# An antibody Fv against a ParB-like nuclease family protein

The starting design is an antibody Fv that sits with both variable domains against a ParB-like nuclease family protein from Pseudomonadota. Its heavy-chain loops gather around a surface loop of the target, while the light chain meets the adjoining surface. All structures and binding effects described here are a model's predictions, presumably reasonable but not measured.

Target sequence: MNLRPQYHLRPSPQGLLAWDVRKLIALAAQQQVQPRWIALSEIAELDQRYWFSEPGDEPTPRAIAEHLKLVEAADTAYPILLDAEGRLMDGMHRAVKRLAQGHTDIWALQLHSTPAPDFVDADPENLPYDD

Starting design: VH: QVQLVQSGAEVKKPGASVKVSCKAFGYTSNDRPIHWVRQAPGQGLEWVGWIIFDLGITNYAQKFQGRVTMTRDTSISTAYMELSRLRSDDTAVYYCARPEEGSAEISIWGQGTMVTVSS VL: DIQMTQSPSSVSASVGDRVTIACRASESVNNDLNWYQQRPGKAPQLLIYAASRLHSGVPSRFSGSGSGTDFTLTINSLQPEDFATYYCQQQYTPLYTFGGGTKLEIK

Co-folded model of the target and the binder:
């Protein structure tokens, strides 16, 4: 069972960009990227409409409760993943957990260079998923 | 259900090293750490450290820094803990343990590996 | 490192008694405090997580309370299978620590 999205998605002028997070993690491991503590204030996405950014997405109490379950289940020993520019690619529930716990920092891996997306102009419903 | 199965008991002399294995059966989720916890005879539990299975990143208790090395082989779902320069007070049962999928609390334990260090 | 101090180190009690075990952290661990039970010759088993939440399958006679630095495990109506050693453990920091344990013995 995969408890987090397999793909990181970003809007762009060329359509929706998608990265397979498992490939990003493998890349970080292959390059021996070392984790470091960063300030939560450096994660701009914490102050953006991250989970409810699509038209028609509503932050209803039920939708928020589903995210709270994922926050509670998160294990912050696992570092968040940042692209080379410091933008979040994986670990928003871990970041929210640290923030809610009253911490000011989080353990992070920052890629040395942001790889090309695995898909351009992606349709999330047509992305290949394992299991 | 995830099961952790550890290698068998070891008897070592002071100054030697020991390498204990911990093989996971069932789920192969790698987004949780594998922890190592030891218990000397008649004593309490002592956290040794953890390894993040898919990244290979480790974190060790200060007491063990410089003597412990945790590694893994992802192809066989196995984590290892190696303790070097053994002393008689390293005699203990060594457990591997991990959270269940979807949780952050250690709840799945291996059966333990007795390591005896005697001259 | 956060030191976890348990008291008492041992307690004698009879079946049916109510037993209370204390755990004190050297600095705040918020509610990131777990309780484990260990029967002789067995691996530890998770009882309580997040200070007060029962792990799946744990009998309701077990309860946990506290936050910050002071925590309590309570066993109501002690049963024969509850004679074991109990450990608290913090996971607020990346360097986990256990308490020294409280051995619960039959009177």

Residues are numbered sequentially along each chain, without an antibody numbering scheme. Heavy-chain D31, I52, D54 and L55 surround target Y78, with D54 hydrogen bonding to it. Heavy-chain L55 and I57 cover a hydrophobic patch formed by target I25, P35, P79 and L109, and heavy-chain W50 rests on target A77. Heavy-chain R32, P33 and A104 lie against target D75, and R32 also hydrogen bonds to the backbone of target A73.

On the other side, light-chain D32 hydrogen bonds to target Q101, and light-chain R53 forms a salt bridge with target E72. Light-chain Y92 and P94 meet target H103 and W37, respectively. Each candidate is compared with the parent, meaning the best design so far.

## The loops around target D75 and A77

The first candidate combines heavy-chain D31I and P33T, and it ranks far lower than the parent. T33 gains a hydrogen bond to target D75, but I31 loses contact with target Y78. Between them, heavy-chain R32 leaves target A73 and D75 and ends up near the like-charged target R4. An unfavorable rearrangement of CDR-H1 may outweigh the new hydrogen bond.

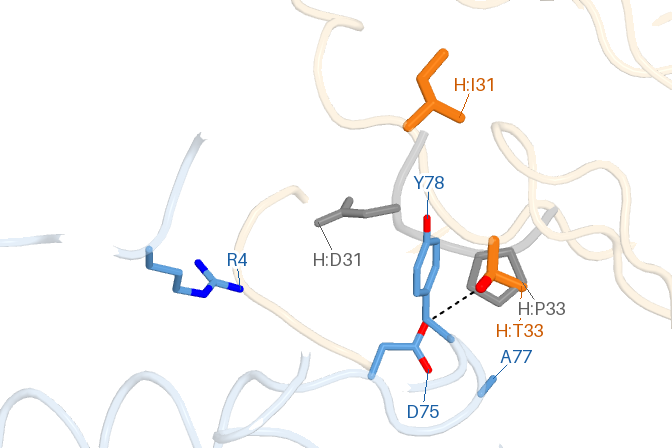
Heavy-chain D31I and P33T near target R4, D75 and Y78, with old side chains in gray, new ones in orange and target residues in blue. Here and below, any dashes link polar atoms that lie close in one sampled model; the discussion ignores those that don't recur across predictions.

With heavy-chain R32D and I52V, predicted binding is sharply reduced. The model cannot place this Fv reliably, so its new contacts are unknown. Plausibly, an aspartate is repelled by target D75 where the arginine sat comfortably, and the shorter valine covers less of target Y78.

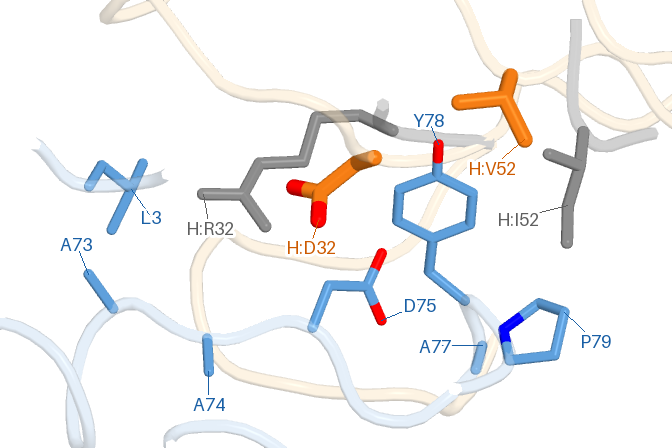
Heavy-chain R32D and I52V with target A73, D75 and Y78.

Heavy-chain P33I with A104N also ranks far lower. Both original residues contact target D75, and their replacement leaves the docking too uncertain to interpret. Enlarging both side chains might crowd this spot, but neither edit can be blamed individually.

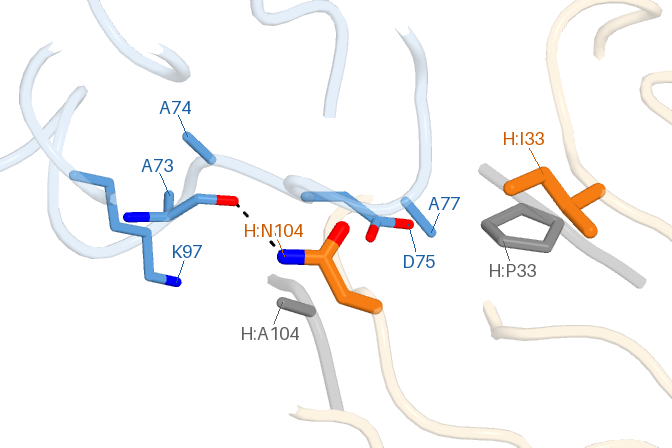
Heavy-chain P33I and A104N beside target A73, D75 and A77.

Pairing heavy-chain P33I with light-chain P94L is predicted to stabilize the complex, and both edits are carried forward. Heavy-chain I33 lies against target A77 and Y78, whereas the proline met D75. Light-chain L94 keeps the contact with target W37 and extends to A77 and W107. Broader nonpolar contact probably explains the gain, which comes even though heavy-chain R32 lets go of target A73 and D75. P33I is thus acceptable here, suggesting that the preceding loss involves heavy-chain A104N, alone or in combination.

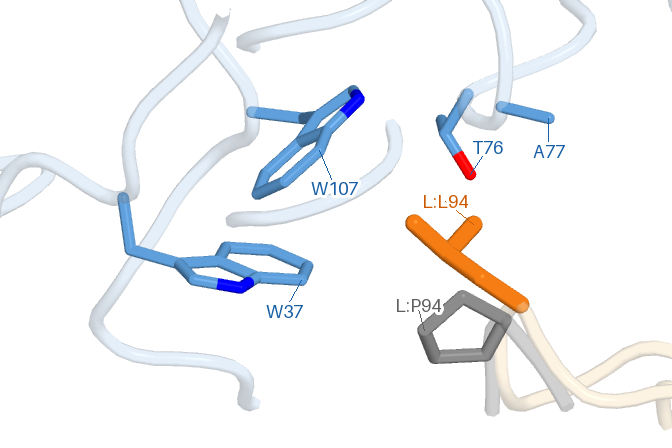
Light-chain P94L among target W37, T76, A77 and W107.

## CDR-H1, CDR-H3 and the target's N-terminal side

Heavy-chain R32Y and G102D together rank higher and become part of the parent. Position 32 has no persistent target contact as either arginine or tyrosine. D102 settles against target L3, which the glycine only grazes. This modest change does not clearly explain the improvement, and the contributions of the two edits are not separated.

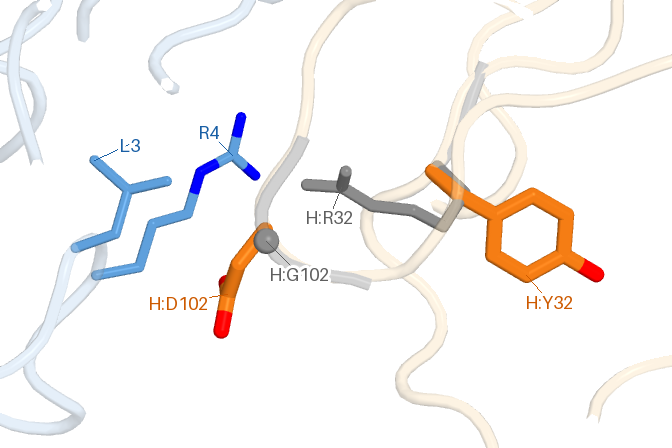
Heavy-chain R32Y and G102D with target L3 and R4.

Predicted binding is essentially unchanged by heavy-chain D31R with light-chain Y96R, so the parent stays. Heavy-chain 31 gives up target Y78 and its salt bridge to R4, pairing instead with target D90 close to the positive R94. Light-chain R96 forms a salt bridge with target D75, which the tyrosine hardly reaches. Gains and losses may cancel.

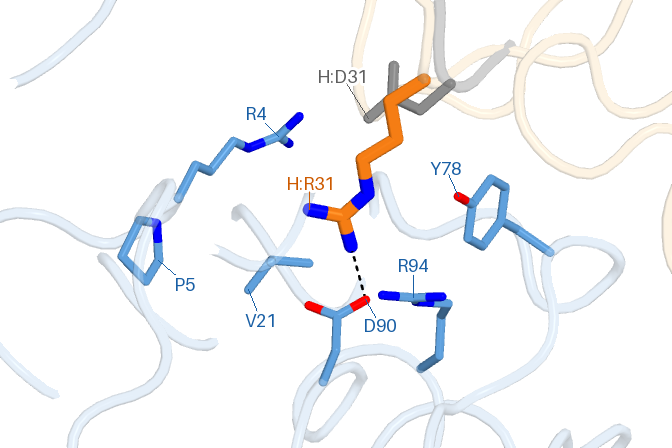
Heavy-chain D31R amid target R4, Y78, D90 and R94.

The candidate carrying heavy-chain S29F and I106L ranks lower. F29 merely brushes target R22, where serine has no regular partner, and position 106 stays out of contact. Elsewhere, light-chain Y92 shifts its hydrogen bond from the backbone of target Q101 to H103. The contacts offer no clear reason for the loss.

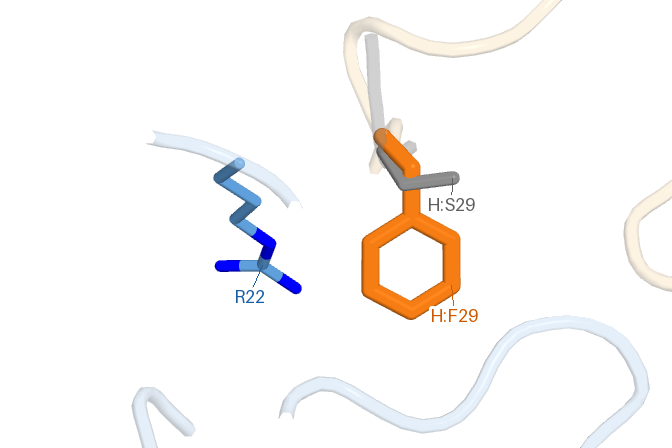
Heavy-chain S29F near target R22.

Reverting heavy-chain 102 with D102G, alongside light-chain N30G, leaves the ranking about level, and neither edit is kept. Heavy-chain G102 exchanges the contact with target L3 for a backbone hydrogen bond to target M1. Light-chain G30 loses only a glancing contact with target Q101. Aspartate therefore seems dispensable at heavy-chain 102.

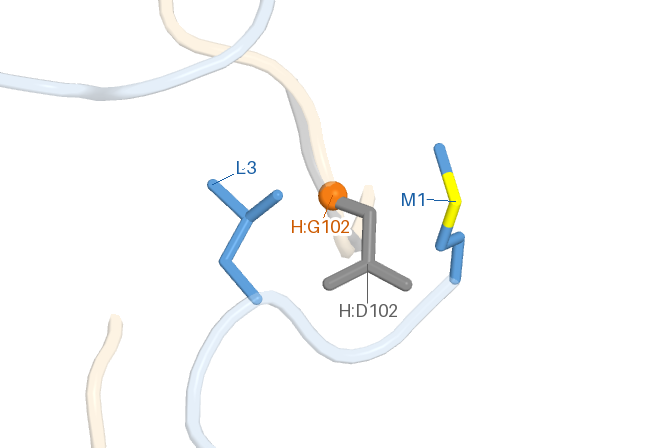
Heavy-chain D102G beside target M1 and L3.

## CDR-H2 and CDR-L3 on either side of the target loop

Heavy-chain D54N and I57N are predicted to destabilize the complex. N54 preserves the hydrogen bond to target Y78 and adds contact with I25, while N57 keeps target P35 but loses L109. A polar amide is a poor substitute for isoleucine on a hydrophobic patch, making position 57 the likelier cause.

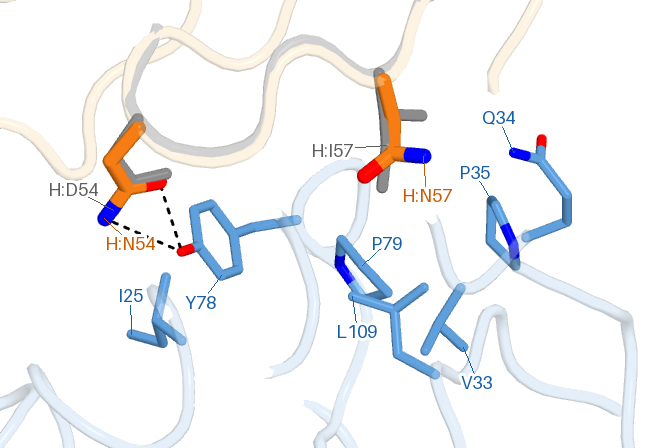
Heavy-chain D54N and I57N with target I25, P35, Y78 and L109.

With light-chain L94Q and Y96R, predicted binding is improved, and this candidate becomes the parent. Q94 lies against target W37, A77 and W107 just as leucine does, so reach may matter more there than strict hydrophobicity. R96 turns a marginal contact with target D75 into a salt bridge. In addition, heavy-chain D54 gains a salt bridge to target R4, and heavy-chain A104 a backbone hydrogen bond to target A73. Charge pairing at D75 is an attractive explanation, although Y96R gives no net gain alongside heavy-chain D31R and cannot take sole credit.

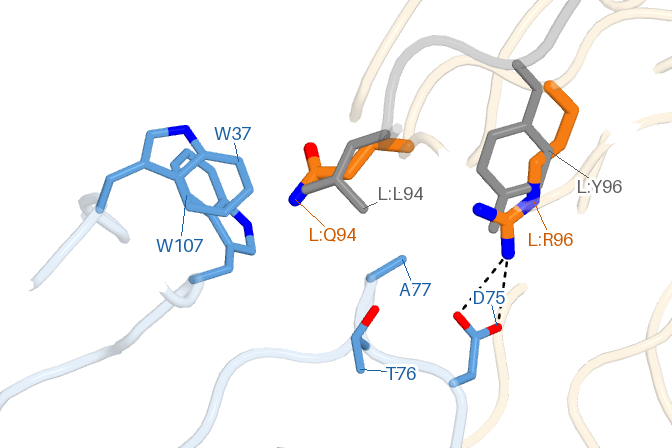
Light-chain L94Q and Y96R facing target W37, D75, A77 and W107.

Heavy-chain L55S with light-chain R96K ranks far below this parent. The leucine spans target I25, Y78, P79 and L109, whereas serine only skims I25, and neighboring heavy-chain D54 loses its bonds to target R4 and Y78. The lysine retains a positive charge but not the salt bridge to target D75, perhaps because it lacks arginine's reach and broad guanidinium group. Either edit could account for much of the loss.

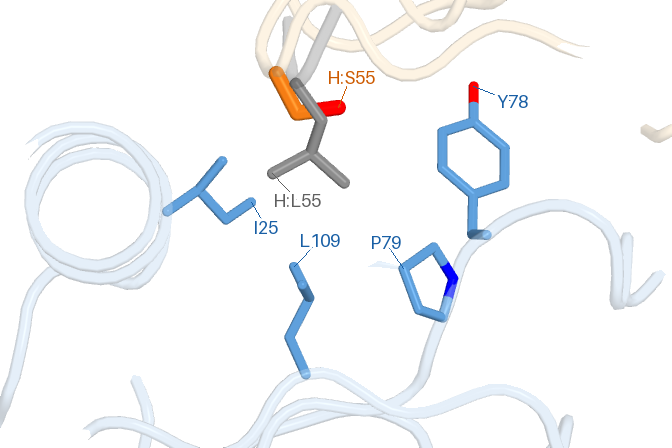
Heavy-chain L55S with target I25, Y78, P79 and L109.

Combining heavy-chain D31Y with light-chain R96G greatly reduces predicted binding. The tyrosine lies along target R4, R22 and I25, but the salt bridges from heavy-chain 31 and 54 to R4 disappear. Glycine leaves target D75 without its charged partner and may loosen CDR-L3. The new aromatic contacts apparently cannot compensate, and removal of the arginine is a likely contributor.

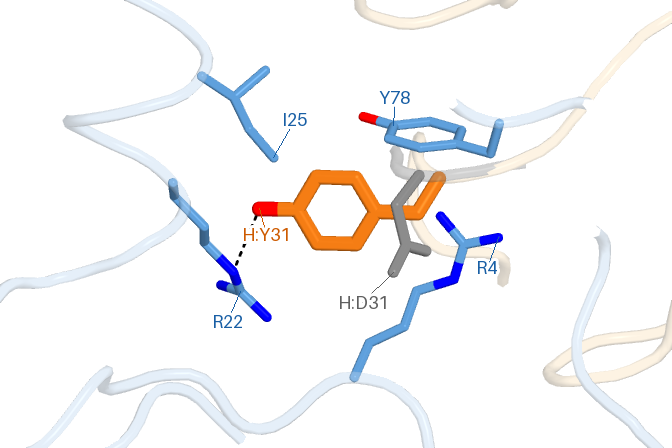
Heavy-chain D31Y near target R4, R22, I25 and Y78.

Heavy-chain W50L and D54I yield a candidate that ranks lower. L50 scarcely reaches target A77, on which the tryptophan rests, and I54 keeps target I25 while losing R4 and Y78. The disturbance spreads, as heavy-chain I33 shifts from target A77 to Y78 and heavy-chain L55 slips off Y78. A poorer overall fit around the target loop may be responsible.

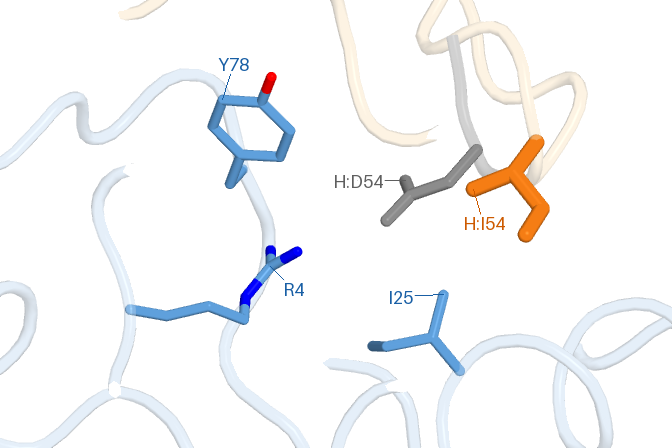
Heavy-chain D54I with target R4, I25 and Y78.

## The polar edges near target R4 and Q101

Heavy-chain D31R and D102G leave predicted binding about the same, and the parent is retained. R31 pairs with target D90 and hydrogen bonds to Y78, but sits near the positive target R4 and R94, and the salt bridges to R4 are lost. G102 gives up target L3. Pairing with R4 thus looks replaceable, which points toward light-chain R96G as the main liability in the earlier candidate with heavy-chain D31Y.

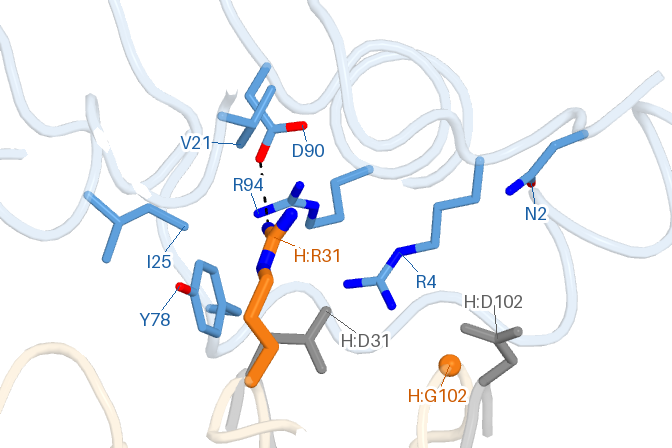
Heavy-chain D31R and D102G among target R4, I25, Y78, D90 and R94.

The combination of heavy-chain D54Q and light-chain Y92D ranks alongside the parent and is not adopted. Q54 retains only target I25, and D92 makes faint contact where the tyrosine engages target Q101 and H103. New hydrogen bonds from heavy-chain N30 and D31 to target R4, and from D31 to target Y78, may compensate. Since glutamine sheds the same contacts as isoleucine at heavy-chain 54, the earlier loss more likely reflects heavy-chain W50L or the branched, nonpolar character of isoleucine.

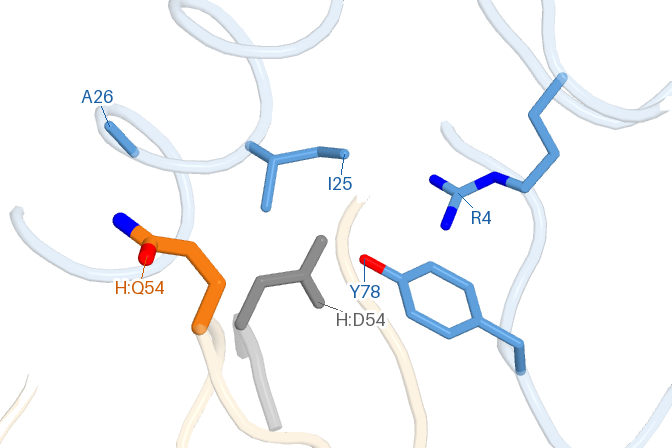
Heavy-chain D54Q beside target R4, I25, A26 and Y78.

Light-chain N30A and D32Q are predicted neither to stabilize nor to destabilize the complex appreciably, so the parent stands. A30 loses a marginal contact with target Q101, and Q32 rests against that residue without the aspartate's hydrogen bond. Light-chain Y92 gains a bond to the Q101 backbone, while heavy-chain D54 and A104 lose theirs to target R4 and A73. This edge appears to accept several polar arrangements.

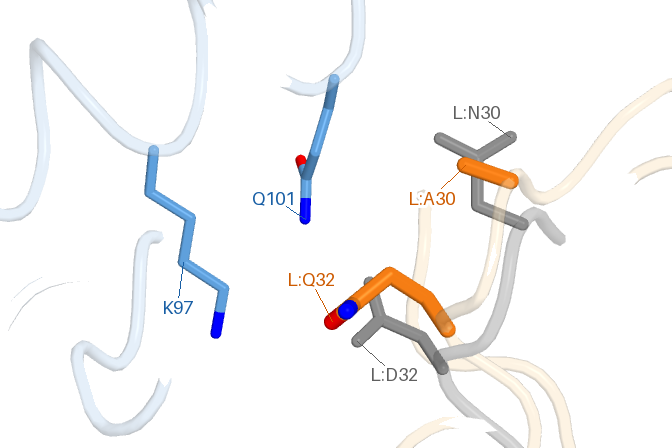
Light-chain N30A and D32Q near target K97 and Q101.

## The interface as a whole

The best design carries heavy-chain R32Y, P33I and G102D with light-chain P94Q and Y96R. It ranks far higher than the starting design, and its interface is predicted with confidence.

Final design: VH: QVQLVQSGAEVKKPGASVKVSCKAFGYTSNDYIIHWVRQAPGQGLEWVGWIIFDLGITNYAQKFQGRVTMTRDTSISTAYMELSRLRSDDTAVYYCARPEEDSAEISIWGQGTMVTVSS VL: DIQMTQSPSSVSASVGDRVTIACRASESVNNDLNWYQQRPGKAPQLLIYAASRLHSGVPSRFSGSGSGTDFTLTINSLQPEDFATYYCQQQYTQLRTFGGGTKLEIK

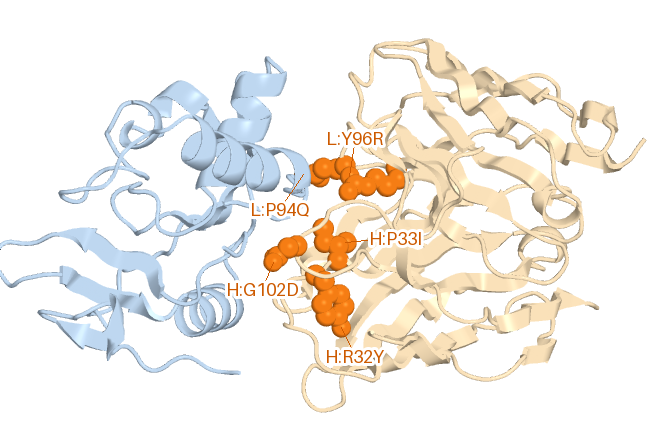
The final complex, with the target in pale blue, the Fv in pale orange and side chains that differ from the start as orange spheres.

The predictions favor a binder that encloses the target loop from D75 to P79 and covers the nonpolar surfaces beside it, although paired edits make each positional preference an inference. On the heavy chain, this means hydrophobic side chains such as I33 and W50 over target A77, I52 against target Y78, and L55 and I57 across the patch around target L109. On the light chain, it means arginine at 96 to pair with target D75, and leucine or glutamine at 94 to reach target W37, A77 and W107.

The edges are more permissive. In the combinations tried, heavy-chain 31 accepts aspartate or arginine, 54 aspartate or glutamine, and 102 aspartate or glycine, while light-chain 30, 32 and 92 change with little predicted effect. The predictions disfavor candidates with small or polar residues at heavy-chain 55 and 57, smaller ones at heavy-chain 50 and 52, or lysine or glycine at light-chain 96. Aspartate at heavy-chain 32 and asparagine at heavy-chain 104, both positions that start beside target D75, also warrant caution, as do isoleucine or tyrosine at heavy-chain 31 and isoleucine at heavy-chain 54.